# A minibinder at a loop and helix of chorismate mutase

A valine sits among polar residues in a loop of the target, a chorismate mutase from Planctomycetaceae, just ahead of a helix rich in alanine and glutamate. A 68-residue minibinder was varied against this site. All structures and binding outcomes here were predicted by computer, and none was measured.

Target sequence: MSVRGIRGATTVTQDVSAEVLAATRELLEQLLKANQIENYEDIVSVFFTTTPDLVSAFPAEAARDLGMKSVPLICASEIAVKGAMPRCIRVMIHVNSDQKQSEVVHVYLNEAQKLRPDVASAQ

Starting binder: QTEYEKIIARFGYNASPEESVSISRAIVKRKRSGELTSEQDEADFRRFLRAVYEYERGRPAPDDFNSQ

Backbone model:
Amino acid sequence: MSVRGIRGATTVTQDVSAEVLAATRELLEQLLKANQIENYEDIVSVFFTTTPDLVSAFPAEAARDLGMKSVPLICASEIAVKGAMPRCIRVMIHVNSDQKQSEVVHVYLNEAQKLRPDVASAQ
Amino acid sequence: QTEYEKIIARFGYNASPEESVSISRAIVKRKRSGELTSEQDEADFRRFLRAVYEYERGRPAPDDFNSQ
């Protein structure tokens, strides 16, 4: 196994804790399923950002609720670049995997699908 | 009866302080999974989000809350 980087992103419509946490859980579940991650002991770390307009909850709470109790989790604010997509939750997962880096599946949901408008490489 | 209690009833839930977080997350999950698609569902969901927003902050939502 080698360490692989997996990225995901999603959006919410409002800064409401229930929406932030549900959206994060949905994103994590799809990332885990798409990459056949069945054992959380293989997950090295999960790093979240939210855009500055999302402050109602820590996305990491959704990961803990999924059972990632021994996984190091951290949340940070995304760089507030002018014109960047608002109300966006991003995640980076590092995982021990037998997949090649080119074979991991990145997941972009809702408005965050625009972050990868040309995904011909399946990255 | 609070605005939150009124709106969650439209989604088929009865209010309980102990269950409000789980109820709210369930409603969001139903919306994101594509279950709630009618024009009325969209209006009810926006009303729901406003109710949670106002509860969390203890103040009215801004006038442009639903114009996103």

At the start, binder helix 2 lay against the target helix, while helix 3 and the tail after it met the target stretch from Gln14 to Ser17. Each trial was compared with the parent sequence, meaning the best design up to that point.

## Helix 3 and the tail at the target loop

In trial 1, with Tyr53Met, the binder's predicted hold on the target loosened greatly. The tyrosine had rested against target Val16, and the variant could not be placed reliably. A flexible methionine may be a poor substitute for a broad, rigid ring.

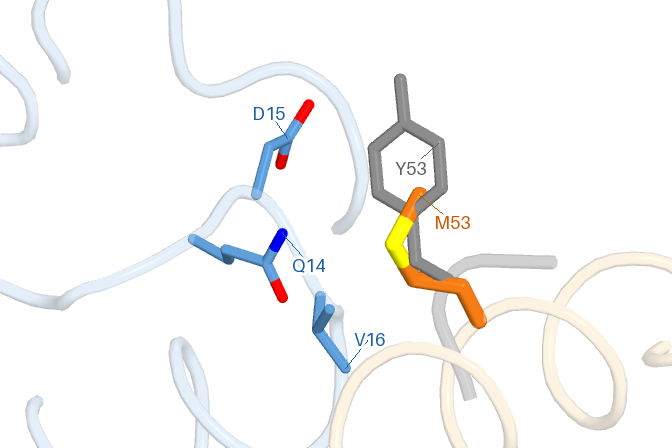
Tyr53Met, with the old side chain in gray, the new one in orange and target Gln14, Asp15 and Val16 in blue. The close-ups each come from a single predicted structure, whose polar contacts are dashed; the discussion ignores those that don't recur across predictions.

Trial 2 set Tyr53Phe and Gln68Met against the parent sequence, and the predicted advantage went to the parent. Phenylalanine removed the hydroxyl from the ring beside target Val16, while binder Gln68 had only grazed target Gln14 and Arg87. No dependable complex emerged, and neither edit could be blamed alone.

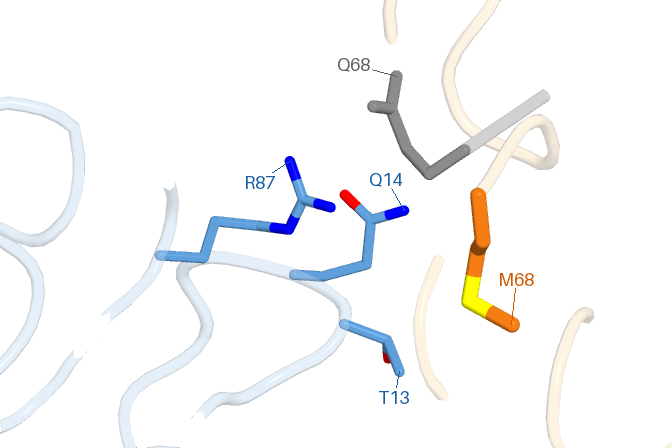
Gln68Met with target Thr13, Gln14 and Arg87.

Carrying Leu49Ala in trial 3, the design was predicted to be a much weaker binder than the parent sequence. Leucine had leaned on target Gln14 and Val16. The variant's position was uncertain, but alanine was probably too short to reach them well.

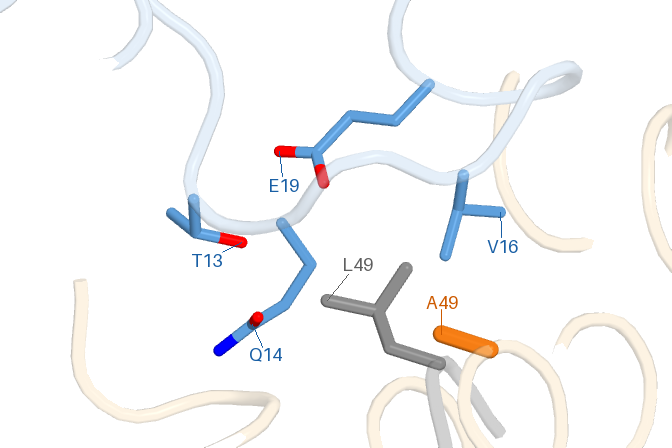
Leu49Ala laid onto the parent's pose, with target Gln14, Val16 and Glu19.

When the binder took on Phe65Val in trial 4, the computed result was a large loss of binding. This tail residue had packed against target Gln14 and hydrogen-bonded to it through the backbone. The variant found no convincing fit, perhaps because the ring had helped seat the tail.

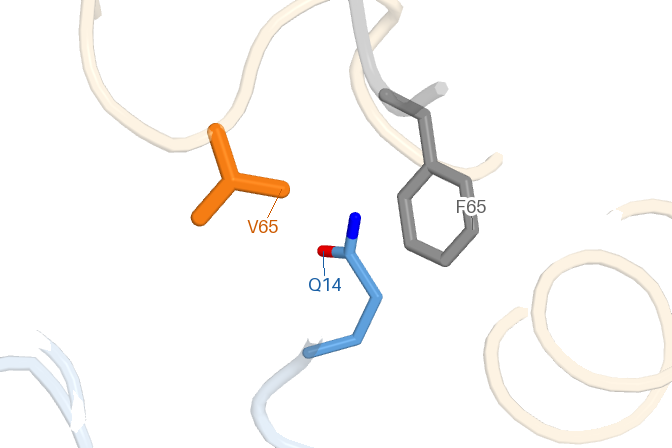
Phe65Val laid onto the parent's pose, with target Gln14.

The call for Leu49Arg in trial 5 was that predicted binding was far down. No trustworthy arrangement replaced leucine's contacts with target Gln14 and Val16. A long, charged side chain presumably suited this close packing poorly.

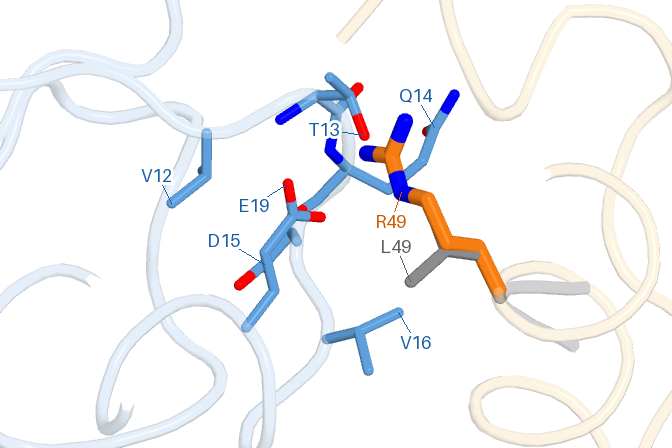
Leu49Arg laid onto the parent's pose, with target Gln14, Asp15, Val16 and Glu19.

## Helix 2 along the target helix

From what the model said in trial 6, Arg32Val likely diminished binding severely. Arginine had hydrogen-bonded to target Thr10 and the Thr11 backbone, touched Ala23 and formed a salt bridge with Glu26. The variant's contacts were unresolved, but valine's side chain cannot hydrogen-bond and its branching is unfavorable in helices, either of which may have mattered.

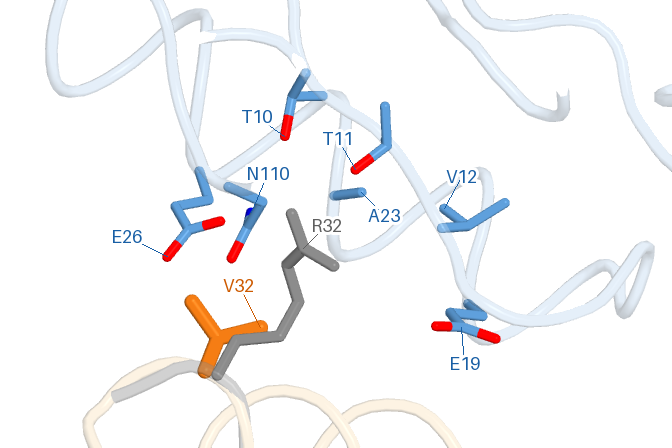
Arg32Val laid onto the parent's pose, with target Thr10, Thr11, Ala23 and Glu26.

With Val28Ala and Leu49Ile in trial 7, the modelled grip slackened greatly, leaving no reliable pose. Binder Val28 had nestled against target Ala18, Glu19 and Ala22, and binder Leu49 against the target loop. Shrinking one side chain and reshaping the other may have disturbed both patches, though the effects were not separable.

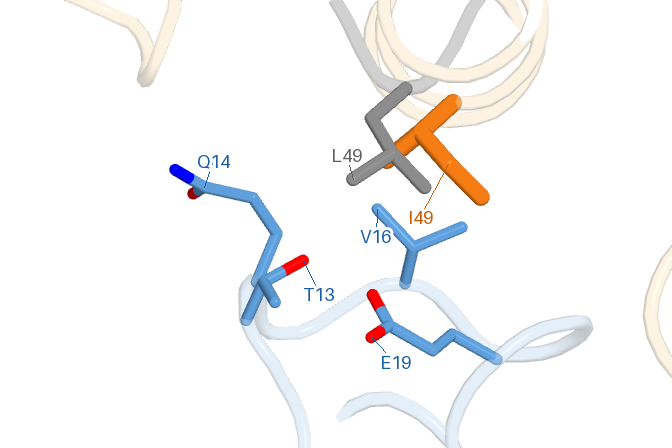
Leu49Ile with target Gln14, Val16 and Glu19.

Trial 8 compared Arg25Phe and Lys29Arg with the parent sequence, and the predicted advantage went to the variant. Binder Arg25 had touched target Ala18 and Leu21 and formed salt bridges with Glu61 and Asp65. Phenylalanine instead lay against Leu21, Ala22 and the target's own Arg25. Binder Lys29 had made no lasting contact, whereas arginine paired with target Glu29, despite the nearby positive charge of target Arg25.

The gain could have come from the ring covering nonpolar surface, from the new salt bridge, or from both. The two edits were carried forward.

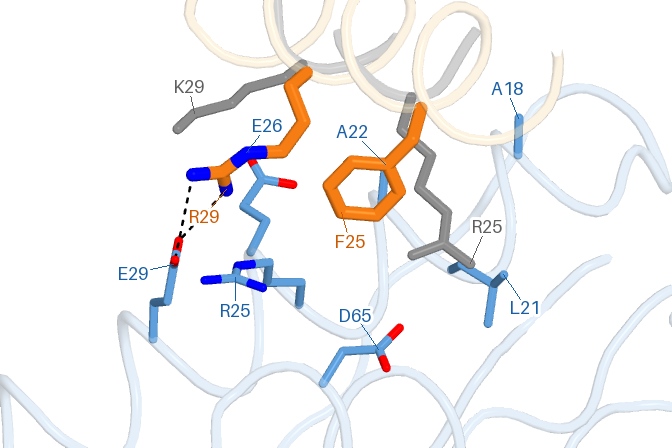
Arg25Phe and Lys29Arg with target Leu21, Ala22, Arg25 and Glu29.

## The flanks of the interface

Carrying Phe65His in trial 9, the design was expected to bind far more weakly than the new parent sequence. Phenylalanine had lain against target Gln14, and the variant had no well-defined placement. A smaller, more polar ring apparently could not stand in for it.

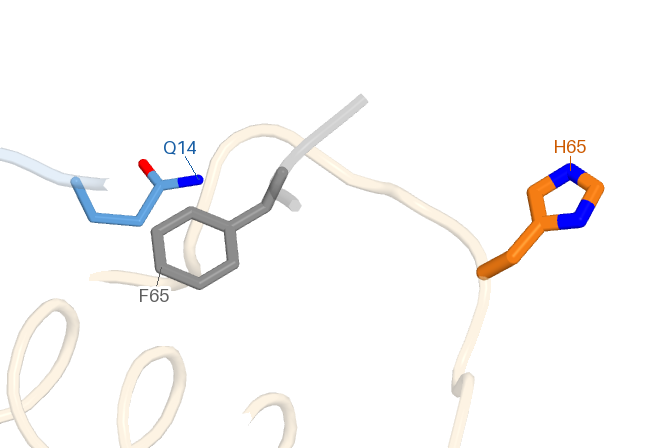
Phe65His laid onto the parent's pose, with target Gln14.

Taking on Ser24Val and Arg32Gln in trial 10 brought a large predicted loss of binding. Binder Ser24 had only brushed target Ala18, while Arg32 had engaged target Thr10, Thr11 and Ala23 and paired with both Glu19 and Glu26. With two edits and no credible complex, this trial alone could not locate the cause.

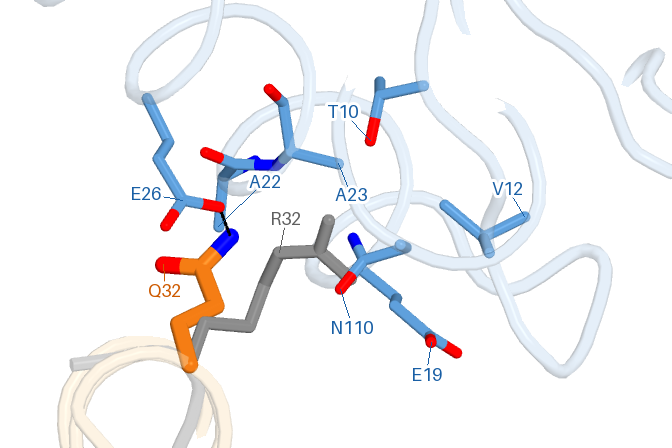
Arg32Gln with target Thr10, Glu19, Ala23 and Glu26.

For Arg32Glu in trial 11, the computed verdict was that binding fell steeply. Arginine's salt bridges and threonine hydrogen bonds were gone. Glutamate touched target Ala22 and hydrogen-bonded to the Ala23 backbone, but sat close to target Glu26, so repulsion between negative charges was a plausible cause.

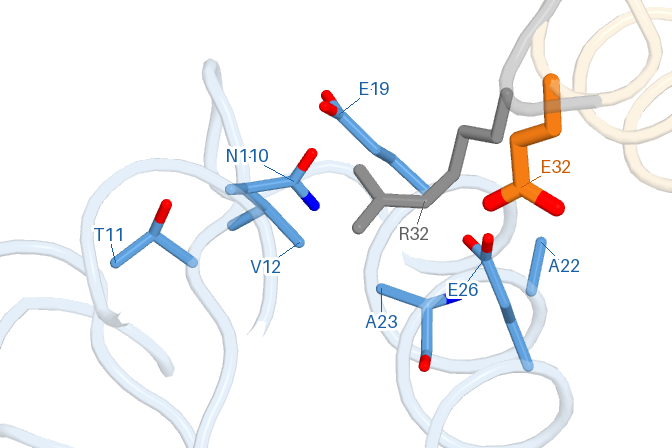
Arg32Glu with target Glu19, Ala22, Ala23 and Glu26.

## Around target Gln14 to Ser17

According to the model, Leu49Ser in trial 12 likely cut binding sharply. Where leucine had pressed on target Gln14 and Val16, the small, polar serine hardly reached them. Together with the alanine and arginine results, this suggested a need for nonpolar bulk.

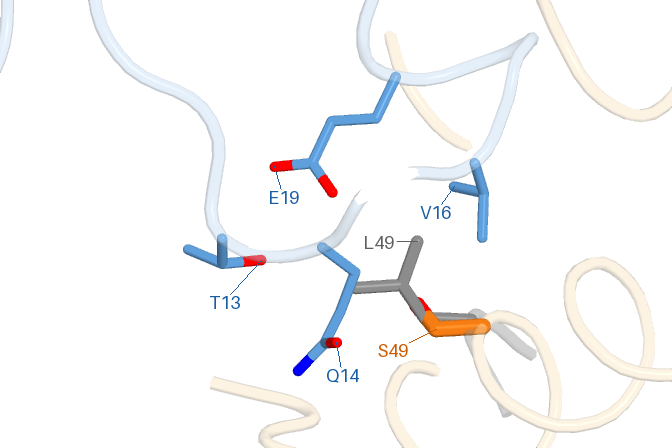
Leu49Ser with target Gln14, Val16 and Glu19.

With Glu56Val in trial 13, the predicted hold became much looser. Glutamate had lain against target Ser17 and hydrogen-bonded to both its side chain and its backbone. Valine's side chain can make neither bond, which may explain why the variant had no settled position.

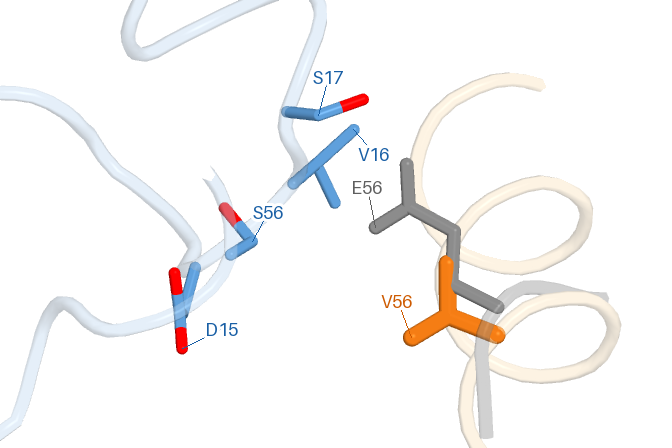
Glu56Val laid onto the parent's pose, with target Asp15, Val16 and Ser17.

Trial 14 matched Asn66Glu against the parent sequence, and predicted binding was roughly a tie. Both side chains merely skimmed target Gln14, so the added charge seemingly had little to act on. The edit was not kept.

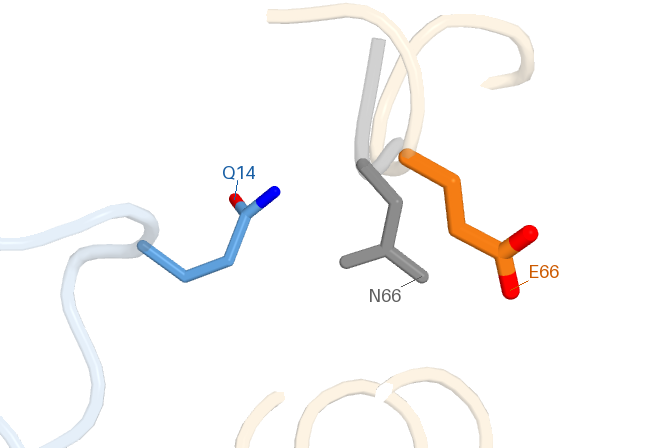
Asn66Glu with target Gln14.

Carrying Tyr53Phe and Phe65Met in trial 15, the design was modelled as a far weaker binder than the parent sequence. The original rings had covered target Val16 and Gln14, respectively, and the variant could not be positioned with confidence. The loss echoed earlier trials at both positions without isolating either edit.

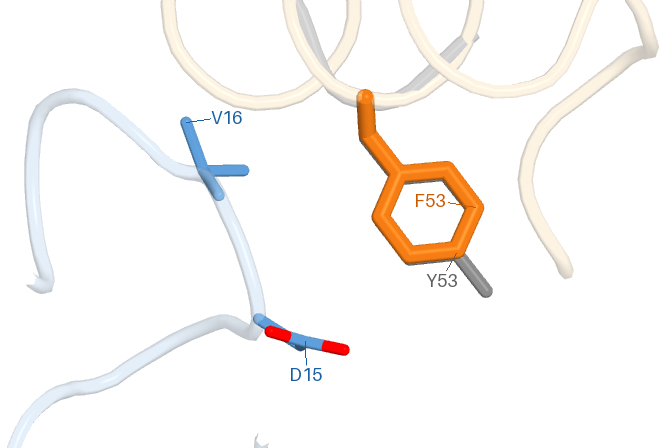
Tyr53Phe with target Asp15 and Val16.

## The target-facing sides of helices 2 and 3

When the binder took on Arg32Gln alone in trial 16, the result was an improvement in predicted binding, and the edit was carried forward. Glutamine gave up arginine's links to target Thr10, Thr11 and Glu19 and its salt bridge with Glu26. It hydrogen-bonded instead to the backbone of target Ala22 and rested against Ala22 and Glu26.

The salt bridges were evidently dispensable, and a neutral amide may have offered a hydrogen bond without glutamate's repulsion. The loss in trial 10 now pointed to Ser24Val, alone or in combination with glutamine.

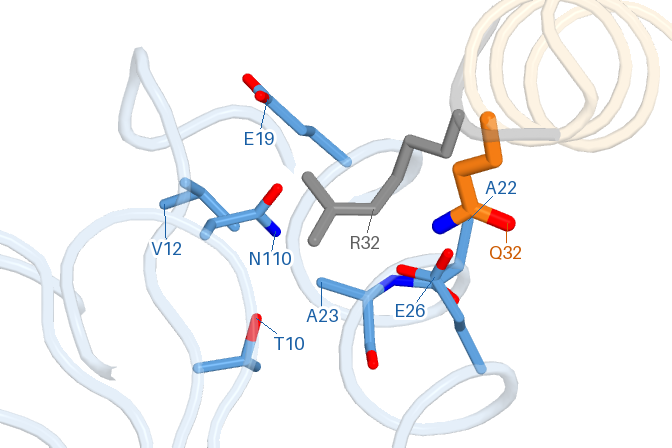
Arg32Gln with target Glu19, Ala22, Ala23 and Glu26.

The call for Val52Ala in trial 17 was that predicted binding was up. Valine had packed against target Val16 and alanine scarcely met it, but binder Glu56 gained a contact with that same residue. The smaller side chain may have let the target loop settle closer to Glu56. The edit joined the parent sequence.

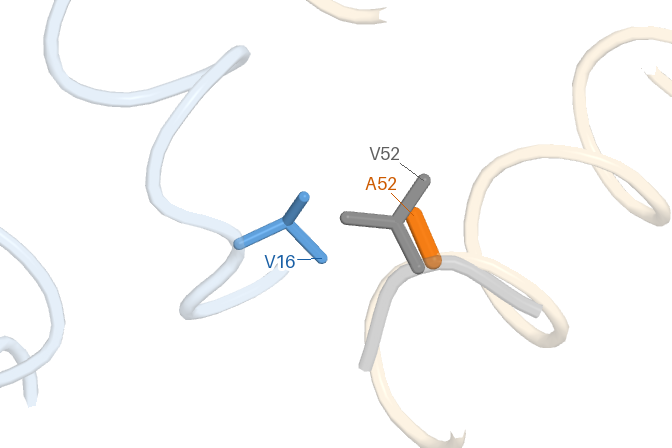
Val52Ala with target Val16.

By the model's account, Phe45Tyr in trial 18 likely had little effect on binding. Phenylalanine had no consistent target contact, whereas tyrosine hydrogen-bonded to target Glu19, and binder Arg29 gained packing against target Arg25. These added contacts did not explain the flat result, and the edit was dropped.

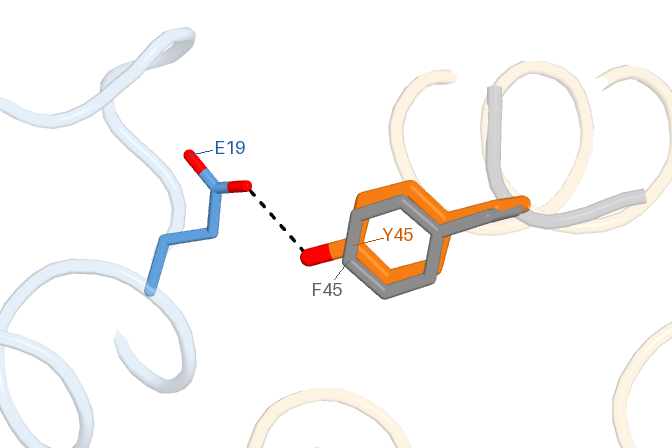
Phe45Tyr with target Glu19.

## The whole interface

The best design came from trial 17 and carried Arg25Phe, Lys29Arg, Arg32Gln and Val52Ala. It was predicted to bind far better than the start, with a confidently modelled interface.

Final binder: QTEYEKIIARFGYNASPEESVSISFAIVRRKQSGELTSEQDEADFRRFLRAAYEYERGRPAPDDFNSQ

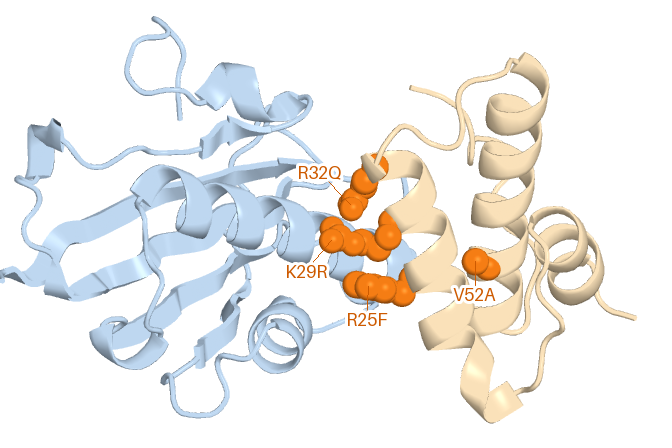
The final complex, with the target in pale blue, the binder in pale orange and side chains that differ from the start as orange spheres.

Along the target helix, the predictions favored a binder with aromatic Phe25 over target Leu21 and Ala22 and positive Arg29 reaching target Glu29, although these were tested only as a pair. Compact, nonpolar Val28 stayed against the target's alanines. Binder position 32 did best with neutral, hydrogen-bonding glutamine, ahead of arginine, while valine and glutamate fared badly.

At the target loop, they favored nonpolar Leu49 and aromatic Phe65 against target Gln14, the Tyr53 ring on target Val16, and a small alanine at binder position 52. Binder Glu56 supplied hydrogen bonds to target Ser17, and binder Arg57, never varied, kept a salt bridge with target Asp15. The predictions argued against shrinking or charging Leu49, replacing the rings at 53 and 65, or putting valine at 56 and probably at 24.